The target is the type IV pilin from *Haloarcula japonica*, possibly one domain of it; type IV pilins are the building blocks of thin filaments on the cell surface. The binder is a minibinder of 82 residues. No laboratory test stands behind what follows: the structures are predicted, and each change in binding was judged by how confident a structure prediction model was in the interface.

Target sequence: MIALLLGSALVLGYVQYDTVFGSVQPTLTVENNDTTAYQLSAYTVESSEQAMYMNFEVTTRDGERRLKTLSQLVWPDGDRNVTFADDGVPIQQITVAPGETVTTTIDGWARGDVTVYLGEKISDNETHVYTRMRTCPRTGQKHSVTFKEDGGISGSSLCA

Starting design: MDEEQRERFKRSLRELLRNLQAWARGEIPSLFEDEEDFEFLLQFLKSALKFGDEEIRKEIKEVIKELISNDKHSDEFQSVLN

Here is the predicted structure of the unmutated complex.
Amino acid sequence: MIALLLGSALVLGYVQYDTVFGSVQPTLTVENNDTTAYQLSAYTVESSEQAMYMNFEVTTRDGERRLKTLSQLVWPDGDRNVTFADDGVPIQQITVAPGETVTTTIDGWARGDVTVYLGEKISDNETHVYTRMRTCPRTGQKHSVTFKEDGGISGSSLCA
Amino acid sequence: MDEEQRERFKRSLRELLRNLQAWARGEIPSLFEDEEDFEFLLQFLKSALKFGDEEIRKEIKEVIKELISNDKHSDEFQSVLN
Repeated sequence: MIALLLGSALVLGYVQYDTVFGSVQPTLTVENNDTTAYQLSAYTVESSEQAMYMNFEVTTRDGERRLKTLSQLVWPDGDRNVTFADDGVPIQQITVAPGETVTTTIDGWARGDVTVYLGEKISDNETHVYTRMRTCPRTGQKHSVTFKEDGGISGSSLCA
Repeated sequence: MDEEQRERFKRSLRELLRNLQAWARGEIPSLFEDEEDFEFLLQFLKSALKFGDEEIRKEIKEVIKELISNDKHSDEFQSVLN
């Protein structure tokens, strides 16, 4: 009896401590219901200001290699082969095959960080089709993306 | 932050603002299927209002007001102005 009560108190105390002082890391779930593969890249920056000034190299529809910021990537515009042009940002990438669902945690994240998500459809080219940015005040976000067979994209991004 | 980066940011932000105006006017479809997807745009605009210069802030507010007047997520966009 006494040992069970002490054990229960320790477990409850540990759970409360972890909830109050620990951060739940962001998770990314990608469901691919399309017939081609997709690549999701997650970039971790320390603030929304840093996210606004991120530089990406892209190949435009006209075949030119140009720098674009996040603002120019909100609406997909036929850009291909997106690479990050700056230094020192943690980047995590997953590739999701047709019919696959992948869930991962975002490593290198600390409370207050901002996550930028870029998605590319892998066919003959790596075509940019998806851009999101998310930060949560105290936790990481639970971020979900579904690539549909009709080319539509749905999803959610919830703070825990 | 050097002047070239600031000017590139402003040019790219104006491109986003033109797309938002086109969306407000029904000229292009929405990118967002549900409300949680939409939070990204709200957070981005709030940050741009906080860190933009006076001219850019005015431009953002004008586009947000146009979105509101066209019943594009009026409560959410109003929260960005508050």

The starting design places two helices and the loop between them on the target. On the first helix, the binder's R8 hydrogen-bonds to the target's N55, F9 lies against M52 and Y53, and L16, N19 and L20 gather around W75. In the loop, I28 and L31 also touch W75, while E33 forms a salt bridge with K148. On the second helix, F40 and F44 cover a largely greasy stretch that includes L70, V74 and M133, and F51 reaches E49 and M52. Acidic residues D37 and E39 pair with the target's R132 and R134. So the site asks for two things at once: nonpolar side chains around W75 and M52, and negative charge near the arginines.

Each step below swaps one or more binder residues in the parent sequence, the best design so far. A swap is carried forward only if the model prefers the result.

## Step 1: E36D

E36, at the start of the second helix, becomes aspartate, which keeps the negative charge on a shorter side chain. The swap is predicted to be severely damaging, and the parent sequence stays as it was. In the parent, E36 touches the target's S156 and L158. D36 instead forms a salt bridge with R132 and sits against G155 and S156, but E39 loses its contact with R134, and Q43 its hydrogen bond to the backbone of T135. One possible reading is that the shorter acid gains its own partner at its neighbors' expense.

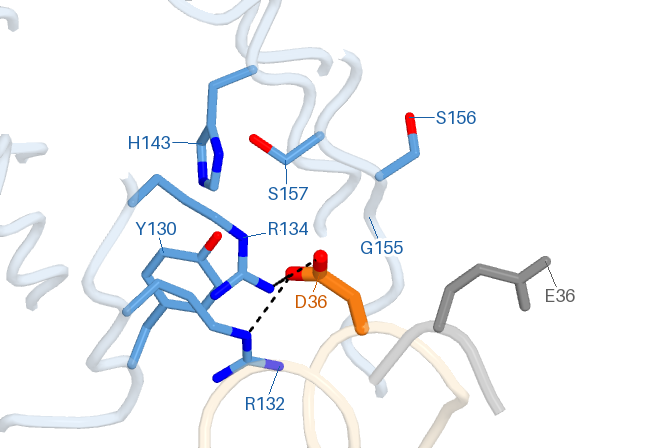
E36D, with the old side chain in gray, the new one in orange and target residues including R132, G155 and S156 in blue. Here and below, any dashes link polar atoms that lie close in one sampled model; the text follows the consensus of the predictions, so the two can differ.

## Step 2: R8L + E33I + E36R

Three swaps come together: R8 on the first helix becomes leucine, E33 in the loop becomes isoleucine, and E36 becomes arginine. By the model, this variant is far less likely to bind, and it is dropped. R8 had hydrogen-bonded to the target's N55 and E33 had paired with K148. The variant has no reliably predicted placement, so its new contacts can't be read. Losing a positive charge at 8 and negative ones at 33 and 36 probably hurts, but the trio can't be untangled.

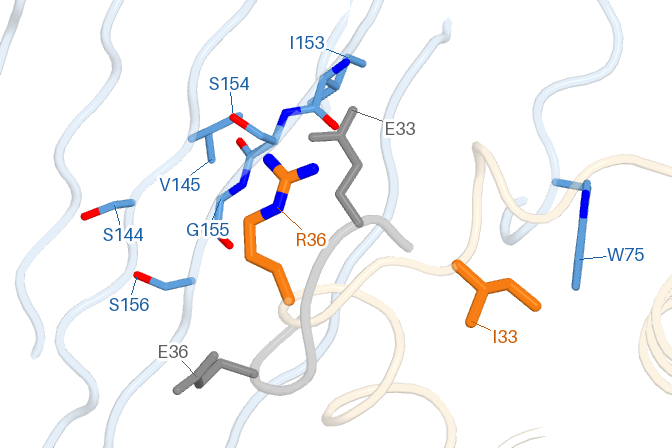
E33I and E36R, near the target's W75, I153, S154, G155 and S156.

## Step 3: F40Y

F40, in the second helix, gains a hydroxyl group as tyrosine. A large predicted loss follows, and phenylalanine stays. Y40 still touches the same four target residues, V74, T131, R132 and M133. What disappears lies in the loop: I28 and L31 lose contacts with W75 and V74, and F32 loses R132. The added polar group may fit poorly in this mostly nonpolar spot, though the direct contacts alone don't show it.

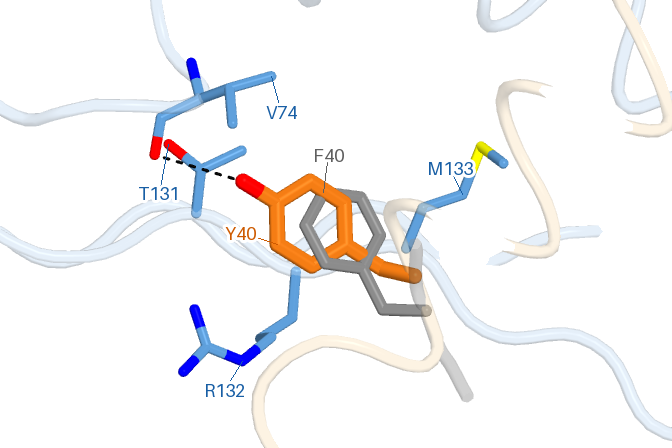
F40Y, beside the target's V74, T131, R132 and M133.

## Step 4: F44M

One turn further along the same helix, the aromatic F44 gives way to the flexible, nonpolar methionine. This variant is more likely to bind, by the model, and it becomes the new parent sequence. M44 keeps all of the old contacts, with the target's M52, L70, S71 and M133, and adds V74. Some neighboring contacts go, among them the hydrogen bond from S47 to S48. A flexible greasy side chain plausibly suits this greasy patch better than a rigid ring.

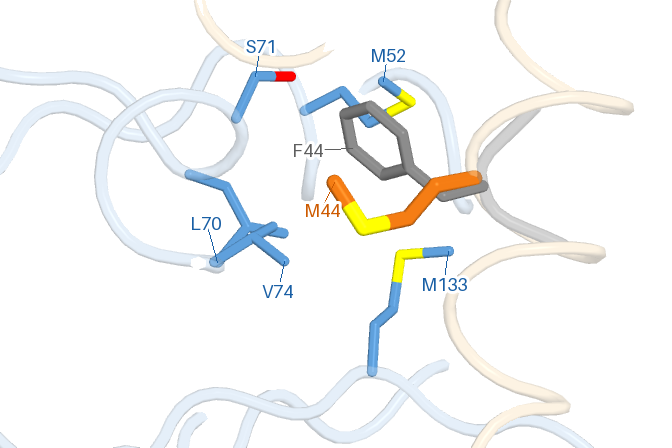
F44M, with the target's M52, L70, S71, V74 and M133.

## Step 5: E15D + M44I

E15 on the first helix is shortened to aspartate, and the new M44 becomes the branched isoleucine. Together they are expected to reduce affinity, so the parent keeps E15 and M44. D15 retains the hydrogen bond to the target's Q72. I44, however, touches only M52 and L70, having lost S71, V74 and M133. Isoleucine's shorter reach may be part of the problem, but the pair was never split.

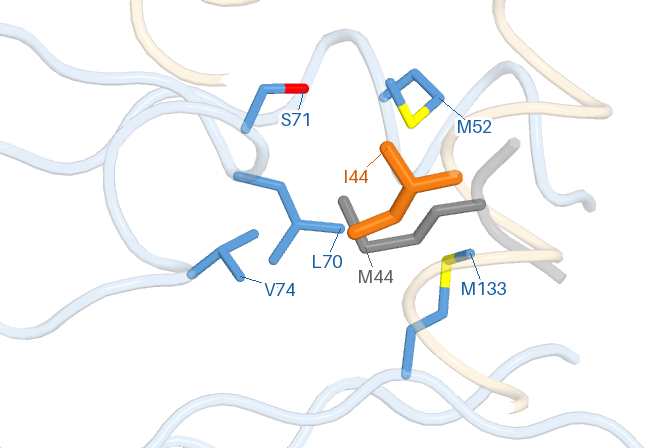
M44I, with the target's M52, L70, S71, V74 and M133.

## Step 6: F9M + E36M + Q43D

Here F9 on the first helix and E36 on the second both become methionine, while Q43, also on the second, becomes aspartate. The combination is less likely to bind, by the model, and isn't kept. M36 actually gains contacts, reaching the target's Y130, R132, G155 and S156. Against that, M9 loses M52, D43 gives up the hydrogen bond to the backbone of T135, and N19 and I28 come away from W75. More contact at one position evidently doesn't guarantee a better prediction overall.

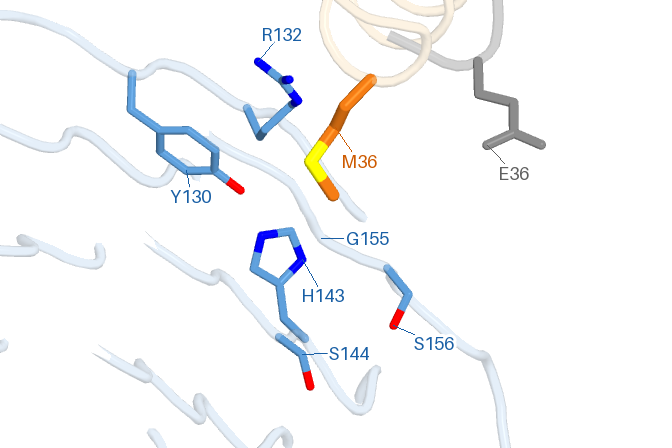
E36M, near the target's Y130, R132, G155 and S156.

## Step 7: S12G + Q43E

S12, on the first helix, loses its side chain by becoming glycine, and Q43 becomes the negatively charged glutamate. The pair is predicted to be advantageous and is carried forward. On paper it gives contacts away: S12 had hydrogen-bonded to the target's T69 and Q72, Q43 to the backbone of T135, and both positions now make only light contact. The one addition is a hydrogen bond from the backbone of P29 to W75. The contacts don't explain the gain, nor do they say which swap matters.

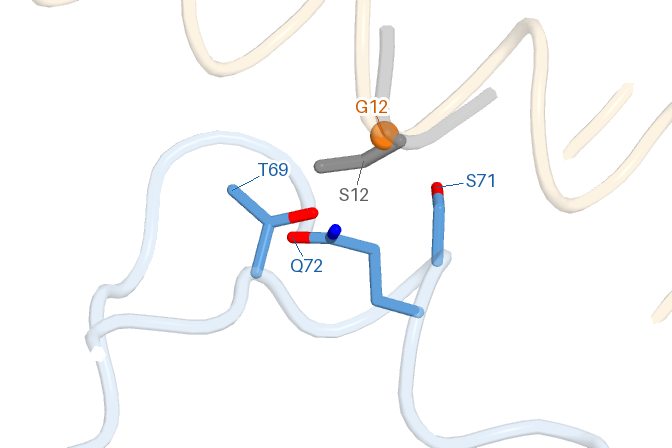
S12G, near the target's T69, S71 and Q72.

## Step 8: L20H + F51M

L20 on the first helix becomes the more polar histidine, and F51 on the second becomes methionine. The model expects a large loss, and both original residues stay. Each new side chain still touches what the old one did: W75 for position 20; E49, M52 and Y53 for position 51. Elsewhere, P29 loses its backbone hydrogen bond to W75. A polar ring beside W75 is a plausible culprit, yet the two swaps can't be told apart.

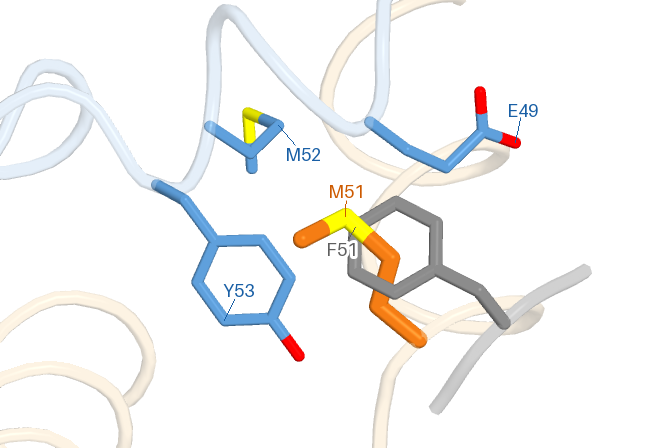
F51M, with the target's E49, M52 and Y53.

## Step 9: F9M

This swap, seen earlier in company, now stands alone: F9 becomes methionine. It is predicted to be tolerated, with essentially no change, so the parent sequence keeps phenylalanine. M9 still lies against the target's Y53 but no longer against M52, and Q5 loses its hydrogen bond to the backbone of Y53. Both side chains are large and nonpolar, which may be why either will do.

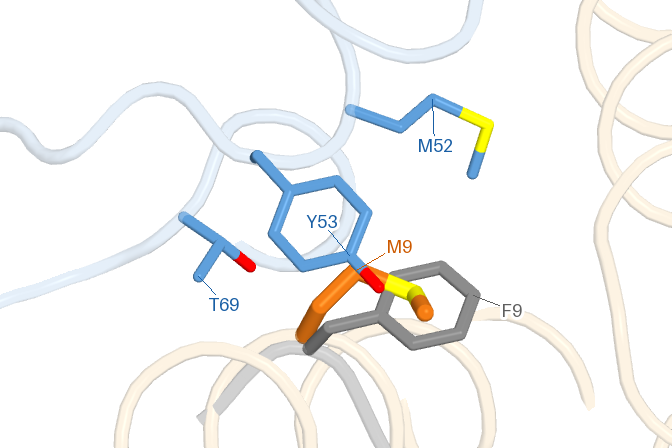
F9M, near the target's M52, Y53 and T69.

## Step 10: S47N

S47, on the second helix, becomes the larger, still polar asparagine. The swap is expected to reduce affinity and is not adopted. N47 gains a hydrogen bond to the target's S48, where S47 had made only light contact. In exchange, M44 loses M133 and A48 loses M52. The new polar contact may simply be worth less than the nonpolar ones given up around it.

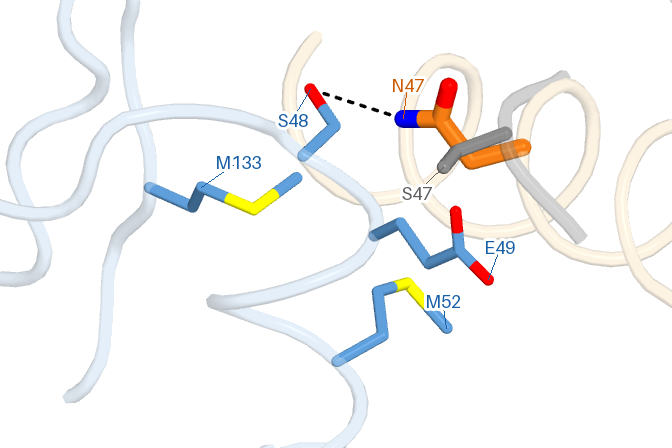
S47N, near the target's S48, E49, M52 and M133.

## Step 11: L16Q

L16, in the middle of the first helix, becomes the polar glutamine. This is predicted to be badly damaging, and leucine stays. L16 touches the target's S71, V74 and W75; Q16 keeps V74 and hydrogen-bonds to W75, but loses S71. Nearby, E15 lets go of Q72 and N19 of W75. A polar side chain seems a poor replacement for a greasy one here, even with a hydrogen bond in return.

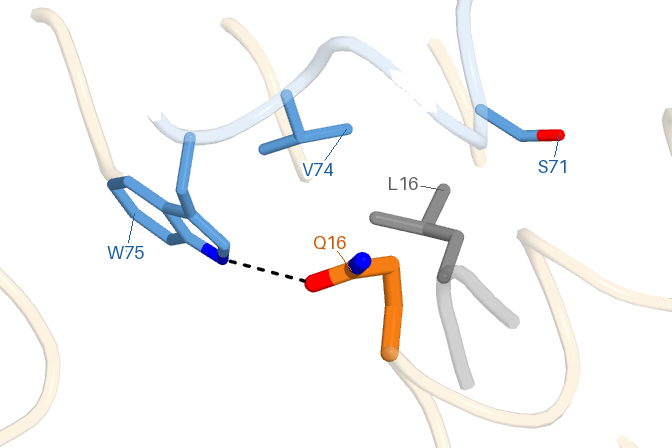
L16Q, with the target's S71, V74 and W75.

## Step 12: R6K + L16A

Position 16 changes again, now to the small alanine, alongside R6K, a like-for-like charge swap near the start of the same helix. The model again forecasts a large loss, and neither swap is retained. A16 reaches only W75, no longer S71 or V74, while L20 loses W75 and E15 loses Q72. K6, like R6 before it, hardly meets the target's Y53. The lost bulk at 16 is the likelier cause, though the pair was not separated.

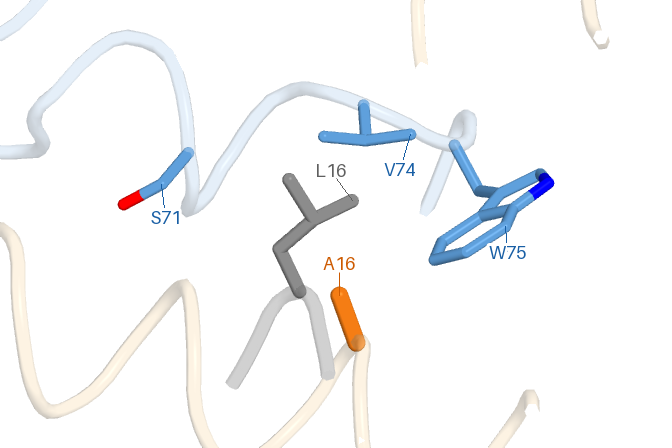
L16A, with the target's S71, V74 and W75.

## Step 13: Q5M + I28L + E36W

Q5 on the first helix becomes methionine, I28 in the loop becomes leucine, and E36 becomes the bulky tryptophan. Taken together they leave predicted binding about where it was, and the parent sequence stands. W36 gathers many contacts, including the target's R132, H143 and G155. M5, meanwhile, loses the hydrogen bond to the backbone of Y53, and L20 its contact with W75. Gains and losses may offset each other.

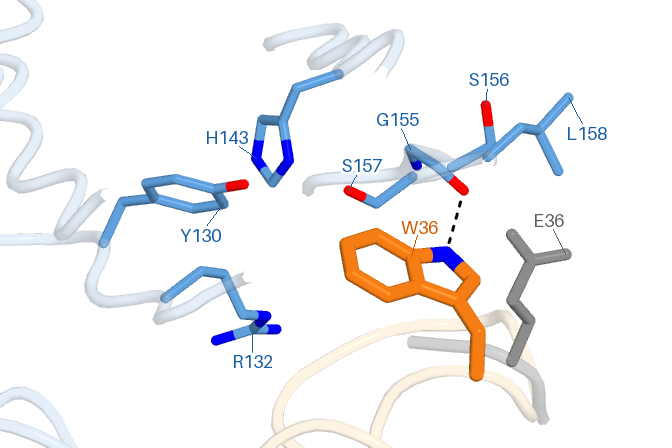
E36W, among the target's R132, H143, G155, S156 and S157.

## Step 14: R8F + S47K

R8 becomes the uncharged, aromatic phenylalanine, and S47 becomes the positively charged lysine. This variant is much less likely to bind, by the model, and is set aside. The swap at 8 removes the side chain that hydrogen-bonds to the target's N55 and rests on L67. As the variant can't be placed with confidence, no replacement contacts are available, and the blame can't be divided.

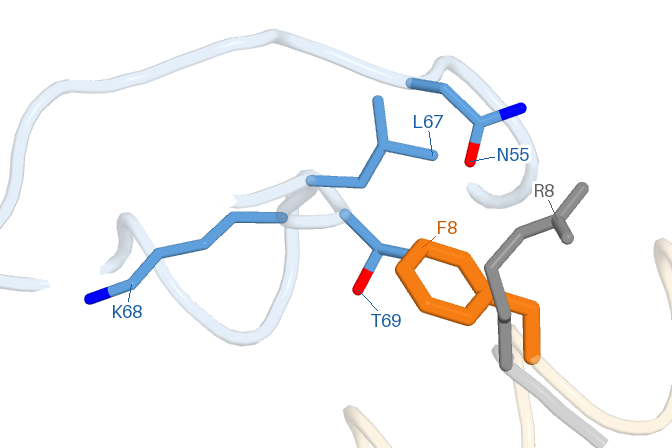
R8F, near the target's N55, L67, K68 and T69.

## Step 15: D34S

D34, in the loop, exchanges its negative charge for serine's small hydroxyl. The model sees no meaningful difference, and aspartate remains. In this parent, D34 only grazes the target's S154 and G155, and S34 only grazes G155. With so little contact to begin with, there may be little to lose.

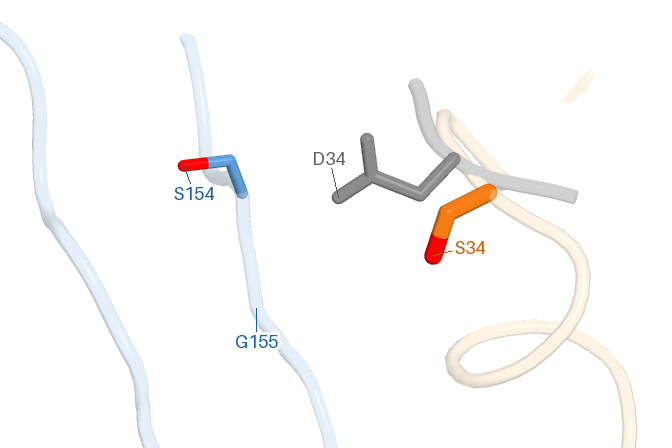
D34S, near the target's S154 and G155.

## Step 16: M1P + R6K + D37Q

M1 becomes proline, R6 becomes lysine, and D37 on the second helix becomes the neutral glutamine. The trio is expected to enhance affinity and becomes the parent sequence. D37 had formed salt bridges with the target's R132 and R134; Q37 hydrogen-bonds to the backbone of V74 instead and still touches R132. D34 now takes up a salt bridge with R132, and L31's backbone hydrogen-bonds to W75. P1 still meets Y53. That shift in partners may compensate for the lost charge, but no single swap can be credited.

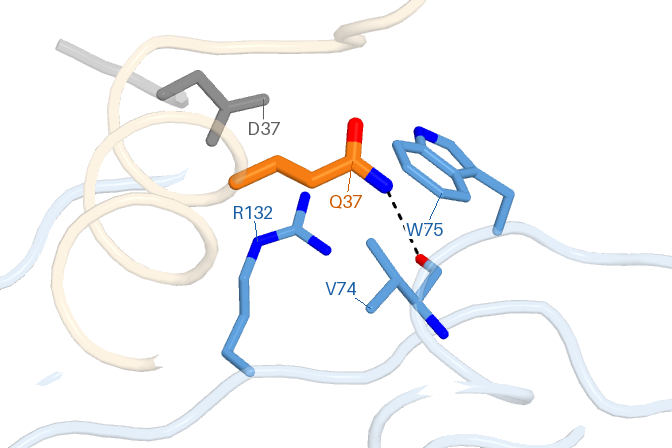
D37Q, near the target's V74, W75 and R132.

## Step 17: P1E + Q5W

The new P1 becomes negatively charged glutamate, and Q5 becomes tryptophan. A predicted loss results, and the parent sequence is unchanged. E1 has no lasting contact with the target, whereas P1 had rested on Y53. W5 turns up against D86, and D34 loses its hydrogen bond to the backbone of G155. An acidic side chain in place of a nonpolar one may account for the lost Y53 contact.

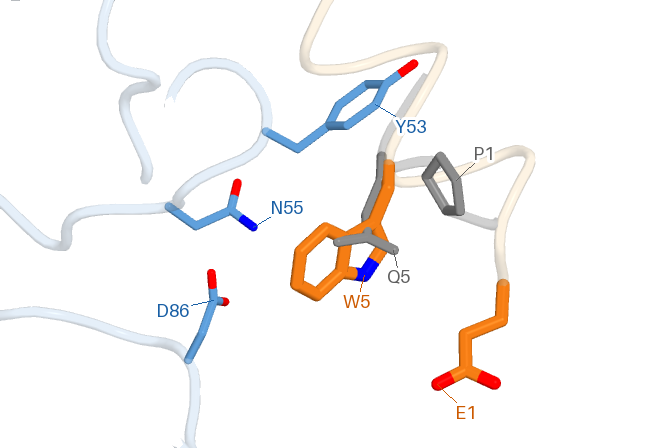
P1E and Q5W, near the target's Y53, N55 and D86.

## Step 18: S47T

S47 becomes threonine, which keeps the hydroxyl and adds a methyl group. The swap makes next to no difference in the model, and serine stays. T47 settles more firmly against the target's S48, E49 and M52, but F51 loses M52 and Y53. The extra local contact may be cancelled by that loss.

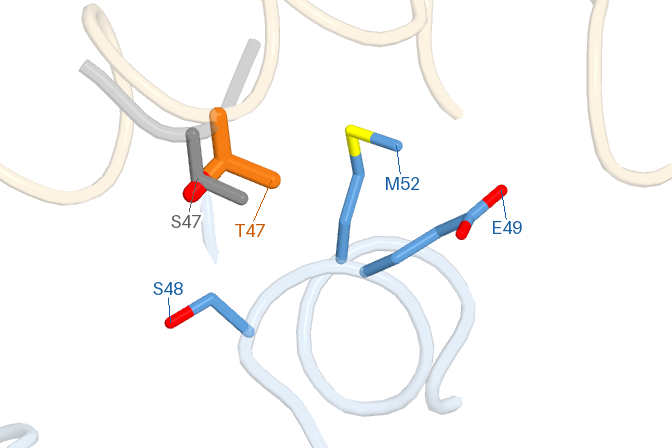
S47T, with the target's S48, E49 and M52.

## The final design and its lessons

The best design is the parent sequence from step 16. It carries M1P, R6K, S12G, D37Q, Q43E and F44M, and is predicted to be far more likely to bind than the starting design.

Final design: PDEEQKERFKRGLRELLRNLQAWARGEIPSLFEDEEQFEFLLEMLKSALKFGDEEIRKEIKEVIKELISNDKHSDEFQSVLN

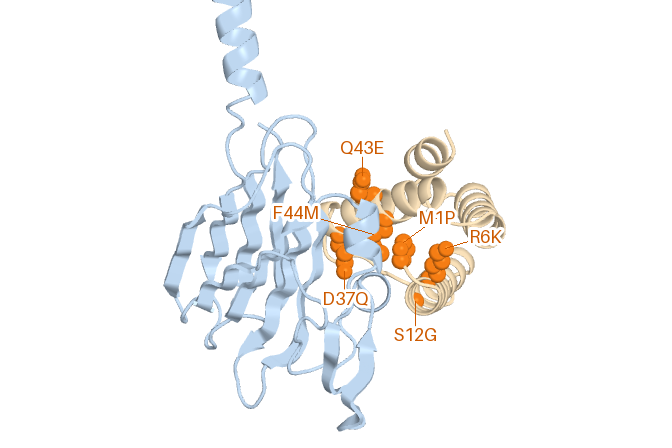
The whole final complex, with the target in pale blue, the binder in pale orange and the side chains that differ from the start as orange spheres.

What this target wants, as far as the predictions go, is first a nonpolar core. Position 16 favors leucine: glutamine alone was costly, and alanine fared badly in company. Position 40 favors phenylalanine over tyrosine. Position 44 favors methionine over phenylalanine, while isoleucine lost out only as part of a pair. These side chains serve the area around the target's W75, V74, L70, M52 and M133. Position 9 accepts phenylalanine or methionine.

Second comes charge near the target's arginines. In the final model, E33 and D34 pair with R132, and E36 with R134. Yet charge is no simple rule: E36D was costly, D34S was neutral in an earlier parent, and D37Q belonged to a winning trio. Keeping R8, which meets N55 and L67, looks prudent, since both variants without it did poorly, though each carried other swaps.

The predictions advise against polar replacements in the greasy core, and against judging a swap by its new contacts alone. At position 47, asparagine gained a hydrogen bond and still lost ground, while threonine merely held level. The changes at 1, 6, 12, 37 and 43 were helpful only in groups, so their separate worth remains open.